User: The target is a DUF3227 domain-containing protein from unclassified Candidatus Bathyarchaeota.

Target sequence: MFIQKSFEVGMVTQKMETFKKALIEAVDEGLLMLGENGRDVVYFRLKQSYALQKEDISGHPEIFVECLRSIFGSGAEVIERAVIKCLYSKLGIEFNAKKGFGFLEYLKEARKAFEEKAN

Starting antibody Fv, numbered sequentially along each chain: VH: QVQLVQSGAEVKKPGASVKVSCRASGYTFTDHFIHWVRQAPGQGLEWMGWSNPSNGRTNYTQKFQGRVTLTTDTSINTAYMELSRLRPDDTAVYYCARDSDDALFGSVFDPWGQGTLVTVSS VL: QSVLTQPPSASGSPGQSVTISCTGTSNDIGLGLIVSWYQHHPGKAPKLMIYEVDRRASGVPDRFSGSKSGNTASLTVSGLQAEDEADYYCNSYAGRGKIVFGGGTKLTVL

Predicted starting complex, target first:
């Protein structure tokens, strides 16, 4: 019991770190639909106007989404979807579009599904 | 265990400055933003700003822009809040709080420091 | 500028349920999943109770629950106990990396 509790805590922490790494990679790859220069402009805007570095996105995805929407308006949804699909693929989770889901709702779903996967 | 320990109470005169320290332990200091929140007597909680120990960037509420300076010293895992040109209505308990990893979204404050009473009177 | 409105007070008898509201706009509470609740006993540090609308923090009893409908978030305390007498604050994202607290609700246990 004691040893199993310590192992389970270690596995949860590693799963969260794996999720956050996958999210940063998915953002980076999803933004490449804008080309490398377009991606770098998004990262520059995030840093300058929102005080958030690329590496901090996984802890504050709401700020990333706000930044995208400030730059692209309604067009941000296309980029958000590209990021989400990339994330689901990296996590081995099947993506199914759902009515009323935005970027943050898909992240919540992905985290739950990923936490429930067998190691 | 994750812990934030703040400096002791301060008594200041109007026009002075105060610098409150917040020493972190039990986690990697540079991995988490530090937030500062105050509560004046009979008032609610008021968010002042955050600092990012990994790069020194800050974000302040408009009310405190120009009077507050948030800094960190990563060599001793300590965050600082400096408030200048103090007025009697700056009398409050000042808290530091860690931006937690438990939430996927938003800023979630866990743990908080014990608070530092700053009294500004003539 | 985001403002989160809470009733200034709420009360209930031991064993009853009390619900505390937190009303914002479509730009904060209404955006979705960024609502937290803090319990504050005078003389102590605030304590995280609920985050992401409805997730309980570690060690928080299940008689505390959170929900949201439109631009209004709610904290419900069921099975009210004397120790629940405290101030309760909602908090949300206020845009551009900023945070806002509600004005607070003093919960009295009769």
């Amino acid at each position: 019991m004691f040893i199993q509790k310590s192992f389970e805590v270690g596995m949860v922490t590693q799963k969260m770190e794996t999720f956050k790494k996958a999210l940063i990679e998915a953002v980076d790859e999803g933004l490449l639909m804008l080309g490398e220069n377009g991606r770098d402009v998004v990262y520059f805007r995030l840093k300058q106007s929102y005080a958030l570095q690329k590496e901090d996105i996984s802890g504050h995805p709401e700020i990333f989404v706000e930044c995208l929407r400030s730059i692209f308006g309604s067009g941000a949804e296309v980029i958000e979807r590209a990021v989400i699909k990339c994330l689901y693929s990296k996590l081995g989770i099947e993506f199914n579009a759902k009515k009323g889901f935005g970027f943050l709702e898909y992240l919540k779903e992905a985290r739950k599904a990923f936490e429930e996967k067998a190691n | 265990q994750v812990q934030l320990v703040q400096s002791g109470a301060e008594v200041k005169k109007p026009g002075a400055s105060v610098k409150v320290s917040c020493r972190a332990s039990g986690y990697t200091f540079t991995d988490h933003f530090i937030h500062w929140v105050r509560q004046a007597p009979g008032q609610g909680l008021e968010w002042m700003g955050w600092s990012n120990p990994s790069n020194g960037r800050t974000n302040y509420t408009q009310k405190f822009q120009g009077r507050v300076t948030l800094t960190t010293d990563t060599s001793i895992n300590t965050a600082y809040m400096e408030l200048s040109r103090l007025r009697p209505d700056d009398t409050a308990v000042y808290y530091c709080a860690r931006d937690s990893d438990d939430a996927l979204f938003g800023s979630v404050f866990d743990p908080w420091g014990q608070g530092t009473l700053v009294t500004v009177s003539s | 500028q985001s403002v989160l409105t809470q009733p200034p007070s709420a009360s209930g008898s031991p064993g009853q349920s009390v619900t505390i509201s937190c009303t914002g706009t479509s730009n904060d509470i209404g955006l979705g999943l960024i609502v937290s609740w803090y319990q504050h006993h005078p003389g102590k540090a605030p304590k995280l109770m609920i985050y992401e609308v409805d997730r309980r923090a570690s060690g928080v009893p299940d008689r505390f629950s959170g929900s949201k409908s439109g631009n209004t978030a709610s904290l419900t305390v069921s099975g009210l106990q004397a120790e629940d007498e405290a101030d309760y604050y909602c908090n949300s994202y206020a845009g551009r990396g900023k945070i806002v607290f509600g004005g607070g609700t003093k919960l009295t246990v009769l």

Every structure and outcome here is predicted by a model, with no measurement of binding behind it.

What does H:N55→R + H:L104→I + L:L31→T + L:Y93→N do in the first round?

Advisor: It underperforms the starting design in silico by a wide margin. Originally, H:L104 in CDR-H3 nestles against the target's F19, L107 and R111, while L:Y93 in CDR-L3 lies on E62, I63 and E66 and hydrogen-bonds to E66. H:N55 meets Q53, and L:L31 grazes E105. The variant cannot be placed reliably, so no single mutation can be blamed.

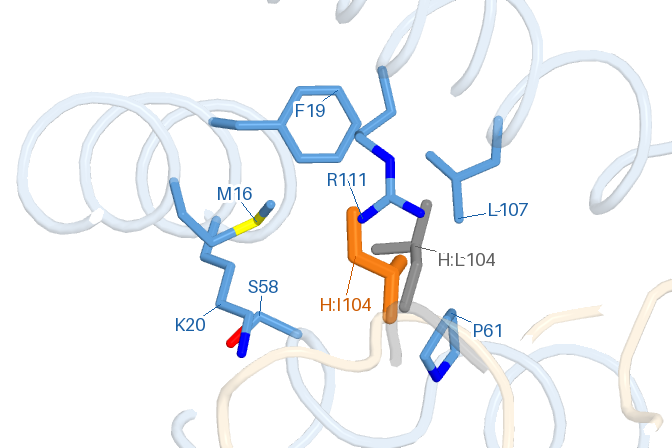
H:L104→I near target F19, L107 and R111, with the old side chain gray, the new one orange and target residues blue. Only one of the repeated predictions is pictured each time, with dashes for its possible hydrogen bonds; the text goes by what most predictions agree on, which may be fewer bonds.

User: And H:T58→R + H:L104→N + L:L33→I + L:G95→D?

Advisor: This also underperforms badly in silico. H:T58 and L:G95 only skim the target, but L:L33 in CDR-L1 rests on its L104, E105 and K108. Polar asparagine may suit the greasy site of H:L104 poorly, although the variant has no dependable pose to confirm that.

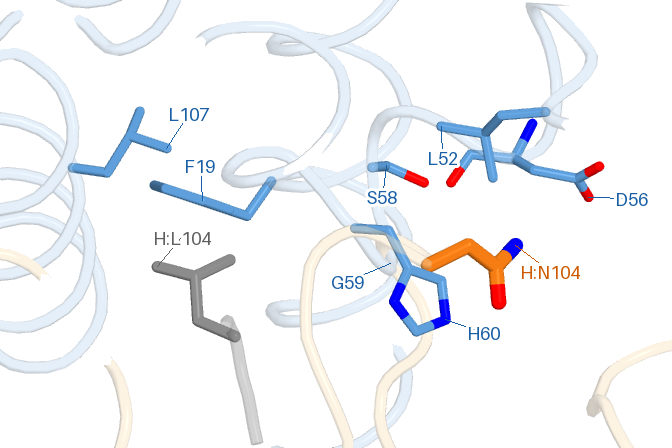
H:L104→N, laid onto the earlier design's pose, with target F19, H60 and L107.

User: What about H:F33→I + L:R96→F?

Advisor: The pair falls far below the parent sequence in silico. H:F33 in CDR-H1 spans the target's L52, D56 and H60, whereas isoleucine just reaches H60. In CDR-L3, L:F96 keeps arginine's contact with Y50 and backbone hydrogen bond to E66. The missing heavy-chain ring is therefore the likelier cause.

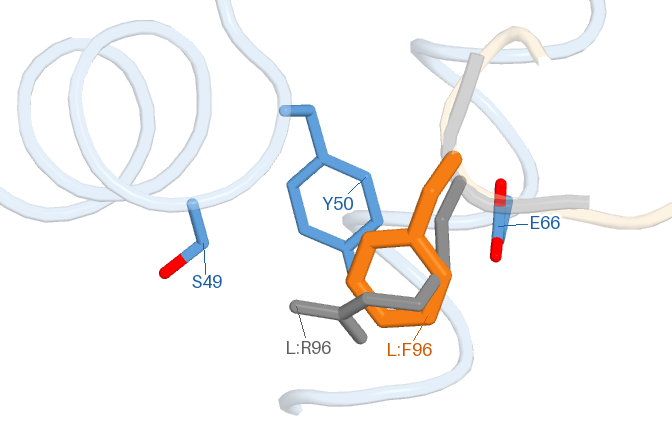
L:R96→F beside target S49, Y50 and E66.

User: How does H:F33→G + H:D102→P fare?

Advisor: It strongly underperforms in silico, and its position on the target is uncertain. Glycine removes the H:F33 side chain altogether. Proline may distort CDR-H3, where H:D102 makes a backbone hydrogen bond to the target's R111.

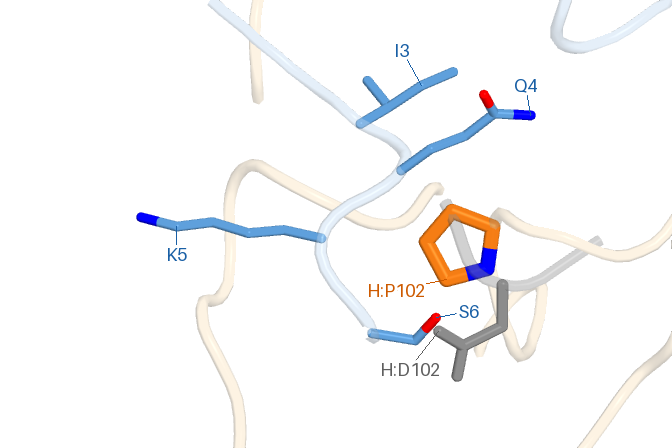
H:D102→P with target I3, Q4, K5 and S6.

User: What happens with L:V53→N alone?

Advisor: It underperforms sharply in silico. This CDR-L2 valine has no consistent contact with the target, yet the variant yields no trustworthy pose. The contacts don't explain the result.

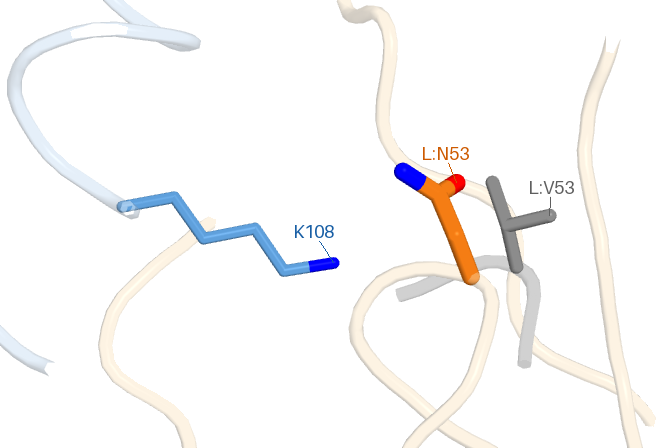
L:V53→N near target K108.

User: And H:F105→M + H:G106→S?

Advisor: In silico, these CDR-H3 mutations underperform heavily. H:F105 sits against the target's P61, L104 and K108, and the H:G106 backbone hydrogen-bonds to E62. The model cannot settle on a new pose. Methionine may fill the site less well than a ring, or serine may crowd the loop.

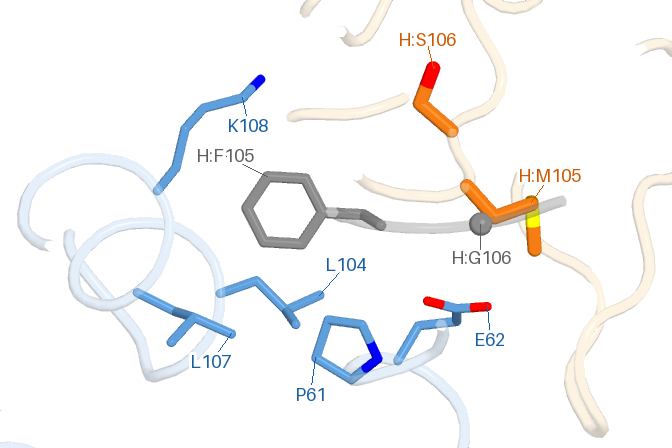
H:F105→M + H:G106→S among target P61, E62, L104 and K108.

User: What about H:N55→F + H:D99→Y + H:A103→V + H:F105→L?

Advisor: That set ranks far beneath the parent sequence in silico, with no credible placement. It removes the H:F105 ring and the aspartate that hydrogen-bonds to the target's H60. It also adds bulk where H:N55 meets Q53 and H:A103 brushes R111. These effects can't be separated.

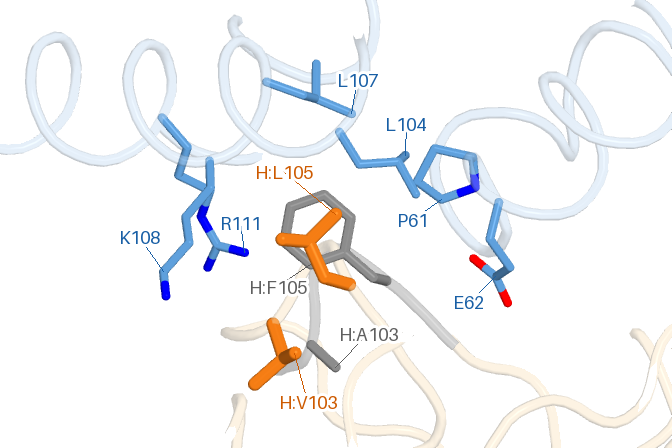
H:F105→L + H:A103→V near target P61, L104, L107 and R111.

User: How about H:D102→Y + L:I34→Y?

Advisor: The result is a large underperformance in silico. L:I34 in CDR-L1 fits against the target's E62 and L104, and H:D102 bonds to R111 through the backbone. Tyrosine could be too bulky at either site, but the pose is too uncertain to tell.

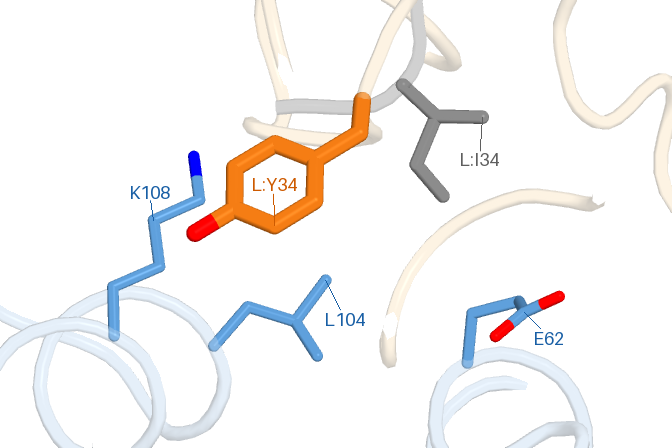
L:I34→Y beside target E62, L104 and K108.

User: What does H:R57→N + H:D101→R do?

Advisor: It outperforms the parent sequence in silico and takes its place. In CDR-H2, H:R57 holds a positive charge close to the target's K47. Asparagine removes that pairing, stays against A51 and hydrogen-bonds to its backbone. In CDR-H3, H:R101 trades aspartate's salt bridge with K20 for one with E17, and gains a backbone hydrogen bond to K20 despite their like charges. Either mutation could account for the gain.

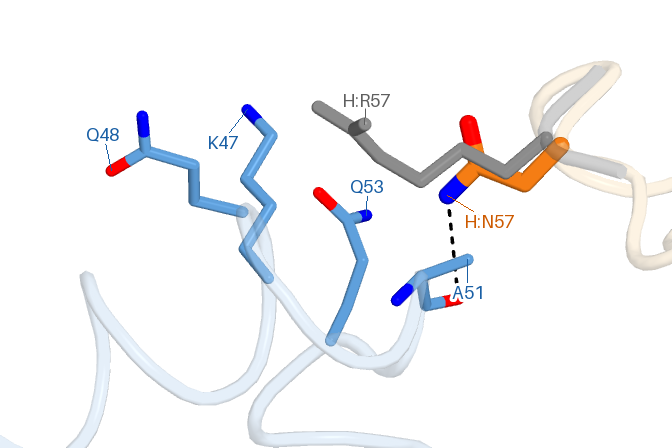
H:R57→N near target K47, A51 and Q53.

User: And L:I29→V?

Advisor: This outperforms in silico, so the valine is carried forward. L:I29 has no lasting target contact, but L:V29 leans on E66 and makes a backbone hydrogen bond to R69. L:G30 also bonds to R69, and L:L31 meets E62 and V65, while L:L33 leaves E105 and K108. The smaller side chain seems to let CDR-L1 settle differently along this target helix.

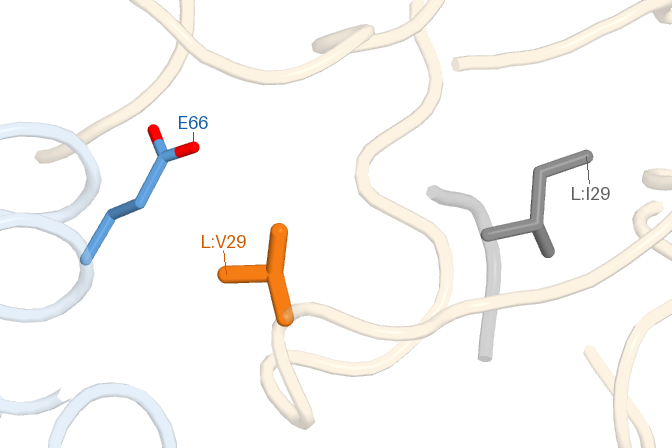
L:I29→V near target E66, with the old binder laid onto the new pose.

User: What about H:F33→I + H:W50→Y?

Advisor: It underperforms the parent sequence in silico. In CDR-H2, tyrosine exchanges tryptophan's packing against the target's A51 for a hydrogen bond to that residue's backbone. H:I33 again gives up L52 and D56 and scarcely reaches H60. This repeated loss suggests that the patch prefers a broad ring, though H:F33→I is not tested alone.

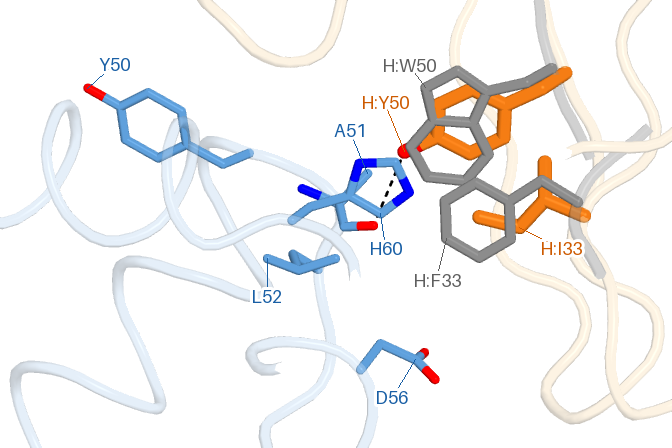
H:F33→I + H:W50→Y with target A51, L52, D56 and H60.

User: How does H:A103→E + H:L104→H + H:S107→Y + L:D54→S fare?

Advisor: It underperforms by a long way in silico. H:Y107 gains packing and hydrogen bonds at the target's H60 and E62, but H:H104 loses leucine's hold on F19, L107, K108 and R111. H:E103 only brushes R111, and L:S54 in CDR-L2 forfeits the salt bridge with K108. Backbone bonds to K20, E62 and R69 also vanish. The losses apparently outweigh what tyrosine adds.

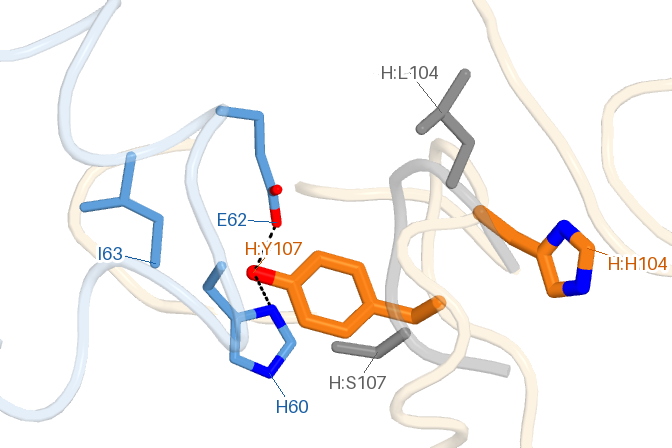
H:L104→H + H:S107→Y with target H60, E62 and I63, the old binder laid onto the new pose.

User: And H:N59→S + H:D99→E + H:F105→R + L:E52→D?

Advisor: This substantially underperforms in silico, and the pose shifts. H:R105 abandons the target's P61, L104 and K108 for E62, plausibly because a charged group suits the ring's nonpolar site poorly. The shorter L:D52 in CDR-L2 forms a salt bridge with K108 instead of R111. H:E99 still bonds to H60 and H:S59 stays peripheral, while H:R101 loses E17.

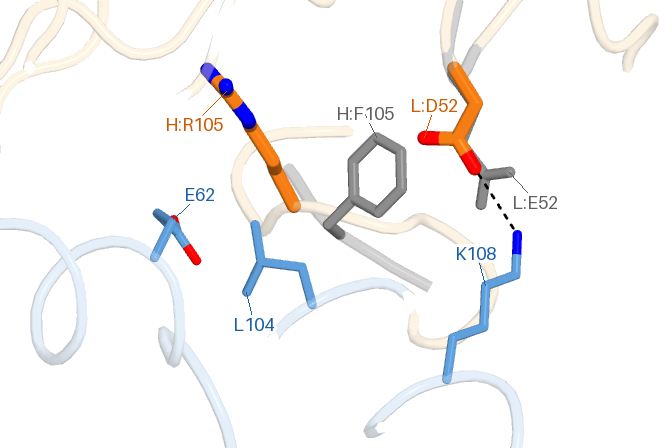
H:F105→R + L:E52→D with target E62, L104 and K108, the old binder laid onto the new pose.

User: What about H:S54→K + H:D99→N + L:G32→S + L:V53→N?

Advisor: Together they outperform in silico and become the parent sequence. Two previously unengaged positions find acidic partners on the target: H:K54 in CDR-H2 forms a salt bridge with D56, and L:S32 in CDR-L1 hydrogen-bonds to E105. H:N99 loses the bond to H60, but H:G106 gains a backbone-to-backbone bond with G59. L:N53 just grazes K108. It fared badly alone in round five, so its effect may depend on the surrounding sequence. The new polar contacts plausibly help, but none is isolated.

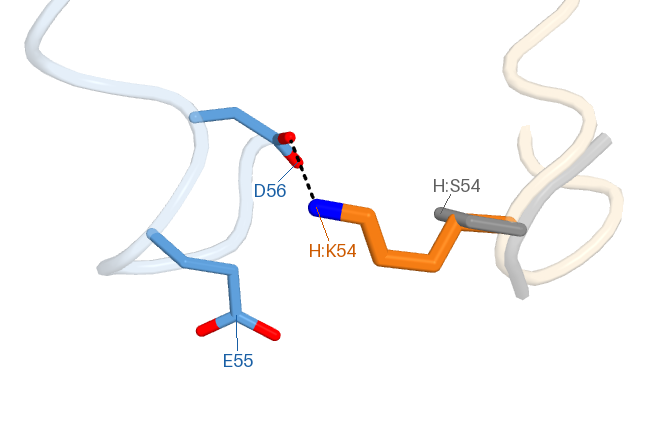
H:S54→K beside target E55 and D56.

User: How about H:D102→M + L:Y93→D?

Advisor: In silico, the pair greatly underperforms. H:M102 preserves the backbone bond to the target's R111. L:D93, however, loses tyrosine's contacts with E62 and E66 and hardly reaches I63. A short acidic side chain beside these glutamates is the likelier problem. The H:K54 salt bridge also disappears.

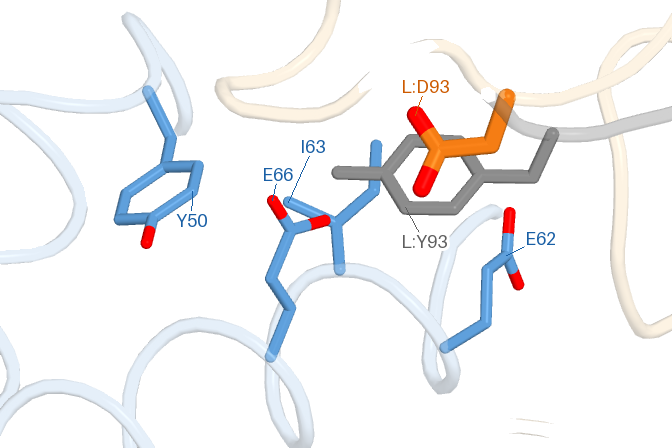
L:Y93→D near target E62, I63 and E66.

User: And H:N55→V + H:L104→Y + H:S107→Y + H:P111→R?

Advisor: It lands far behind the parent sequence in silico, despite new contacts. H:Y104 keeps the target's M16, F19 and R111 and hydrogen-bonds to E115, but leaves L107. H:Y107 bonds to H60, H:V55 rests on Q53, and position H:111 stays clear of the target. Meanwhile H:K54 loses D56 and H:D102 loses R111. Bulkier CDR-H3 residues may disturb the fit around them.

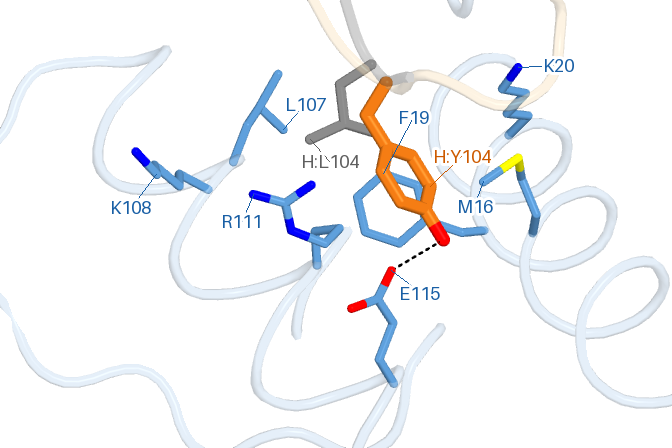
H:L104→Y among target M16, F19, L107, R111 and E115.

User: What does H:D110→S + L:R96→K do?

Advisor: It roughly matches the parent sequence in silico and is not carried forward. Neither residue at H:110 in CDR-H3 engages the target. L:K96 keeps the backbone hydrogen bond to E66, as phenylalanine does in round three, which suggests that bond needs no particular side chain.

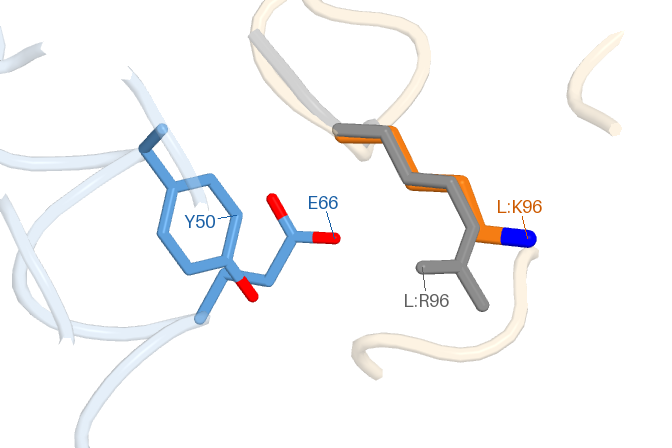
L:R96→K beside target Y50 and E66.

User: Which design is best overall?

Advisor: The round fourteen design, which far outperforms the start in silico and has a confidently predicted interface. It carries H:S54→K + H:R57→N + H:D99→N + H:D101→R + L:I29→V + L:G32→S + L:V53→N.

Its sequence is: VH: QVQLVQSGAEVKKPGASVKVSCRASGYTFTDHFIHWVRQAPGQGLEWMGWSNPKNGNTNYTQKFQGRVTLTTDTSINTAYMELSRLRPDDTAVYYCARNSRDALFGSVFDPWGQGTLVTVSS VL: QSVLTQPPSASGSPGQSVTISCTGTSNDVGLSLIVSWYQHHPGKAPKLMIYENDRRASGVPDRFSGSKSGNTASLTVSGLQAEDEADYYCNSYAGRGKIVFGGGTKLTVL

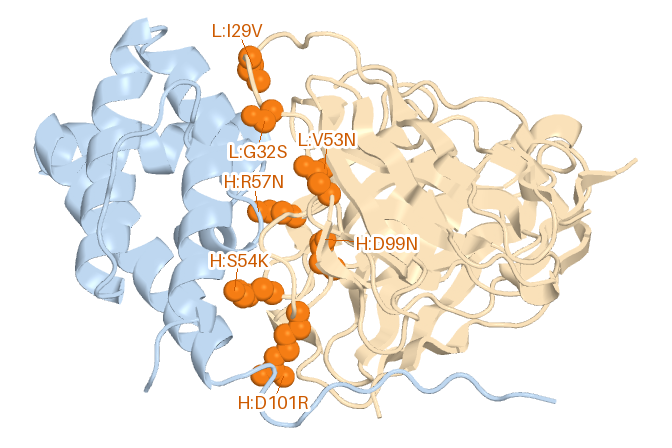
The whole final complex, with the target pale blue, the binder pale orange and side chains that differ from the start as orange spheres.

User: What does this target want from a binder?

Advisor: The predictions favor a hydrophobic core in CDR-H3: leucine at H:104 against the target's M16, F19 and L107, and phenylalanine at H:105 against P61 and L104. Beside it, H:G106 makes backbone bonds to G59 and E62. Aromatic rings are favored at H:33, across L52, D56 and H60, and at L:93, across E62, I63 and E66.

Around the core, they favor matched charges and hydrogen bonds. H:K54 pairs with D56, H:R101 with E17, L:E52 with R111 and L:D54 with K108. Neutral H:N57 suits the area near K47, and L:S32 reaches E105. Valine at L:29, the only improvement isolated on its own, appears to bring CDR-L1 onto E66 and R69.

The predictions argue against shrinking those rings, putting polar or bulky residues at H:104, adding charge at H:105, or placing an acid at L:93. Those cautions come from combined mutations, so each is an inference. Extra hydrogen bonds are not enough when they come at the expense of core packing or established salt bridges.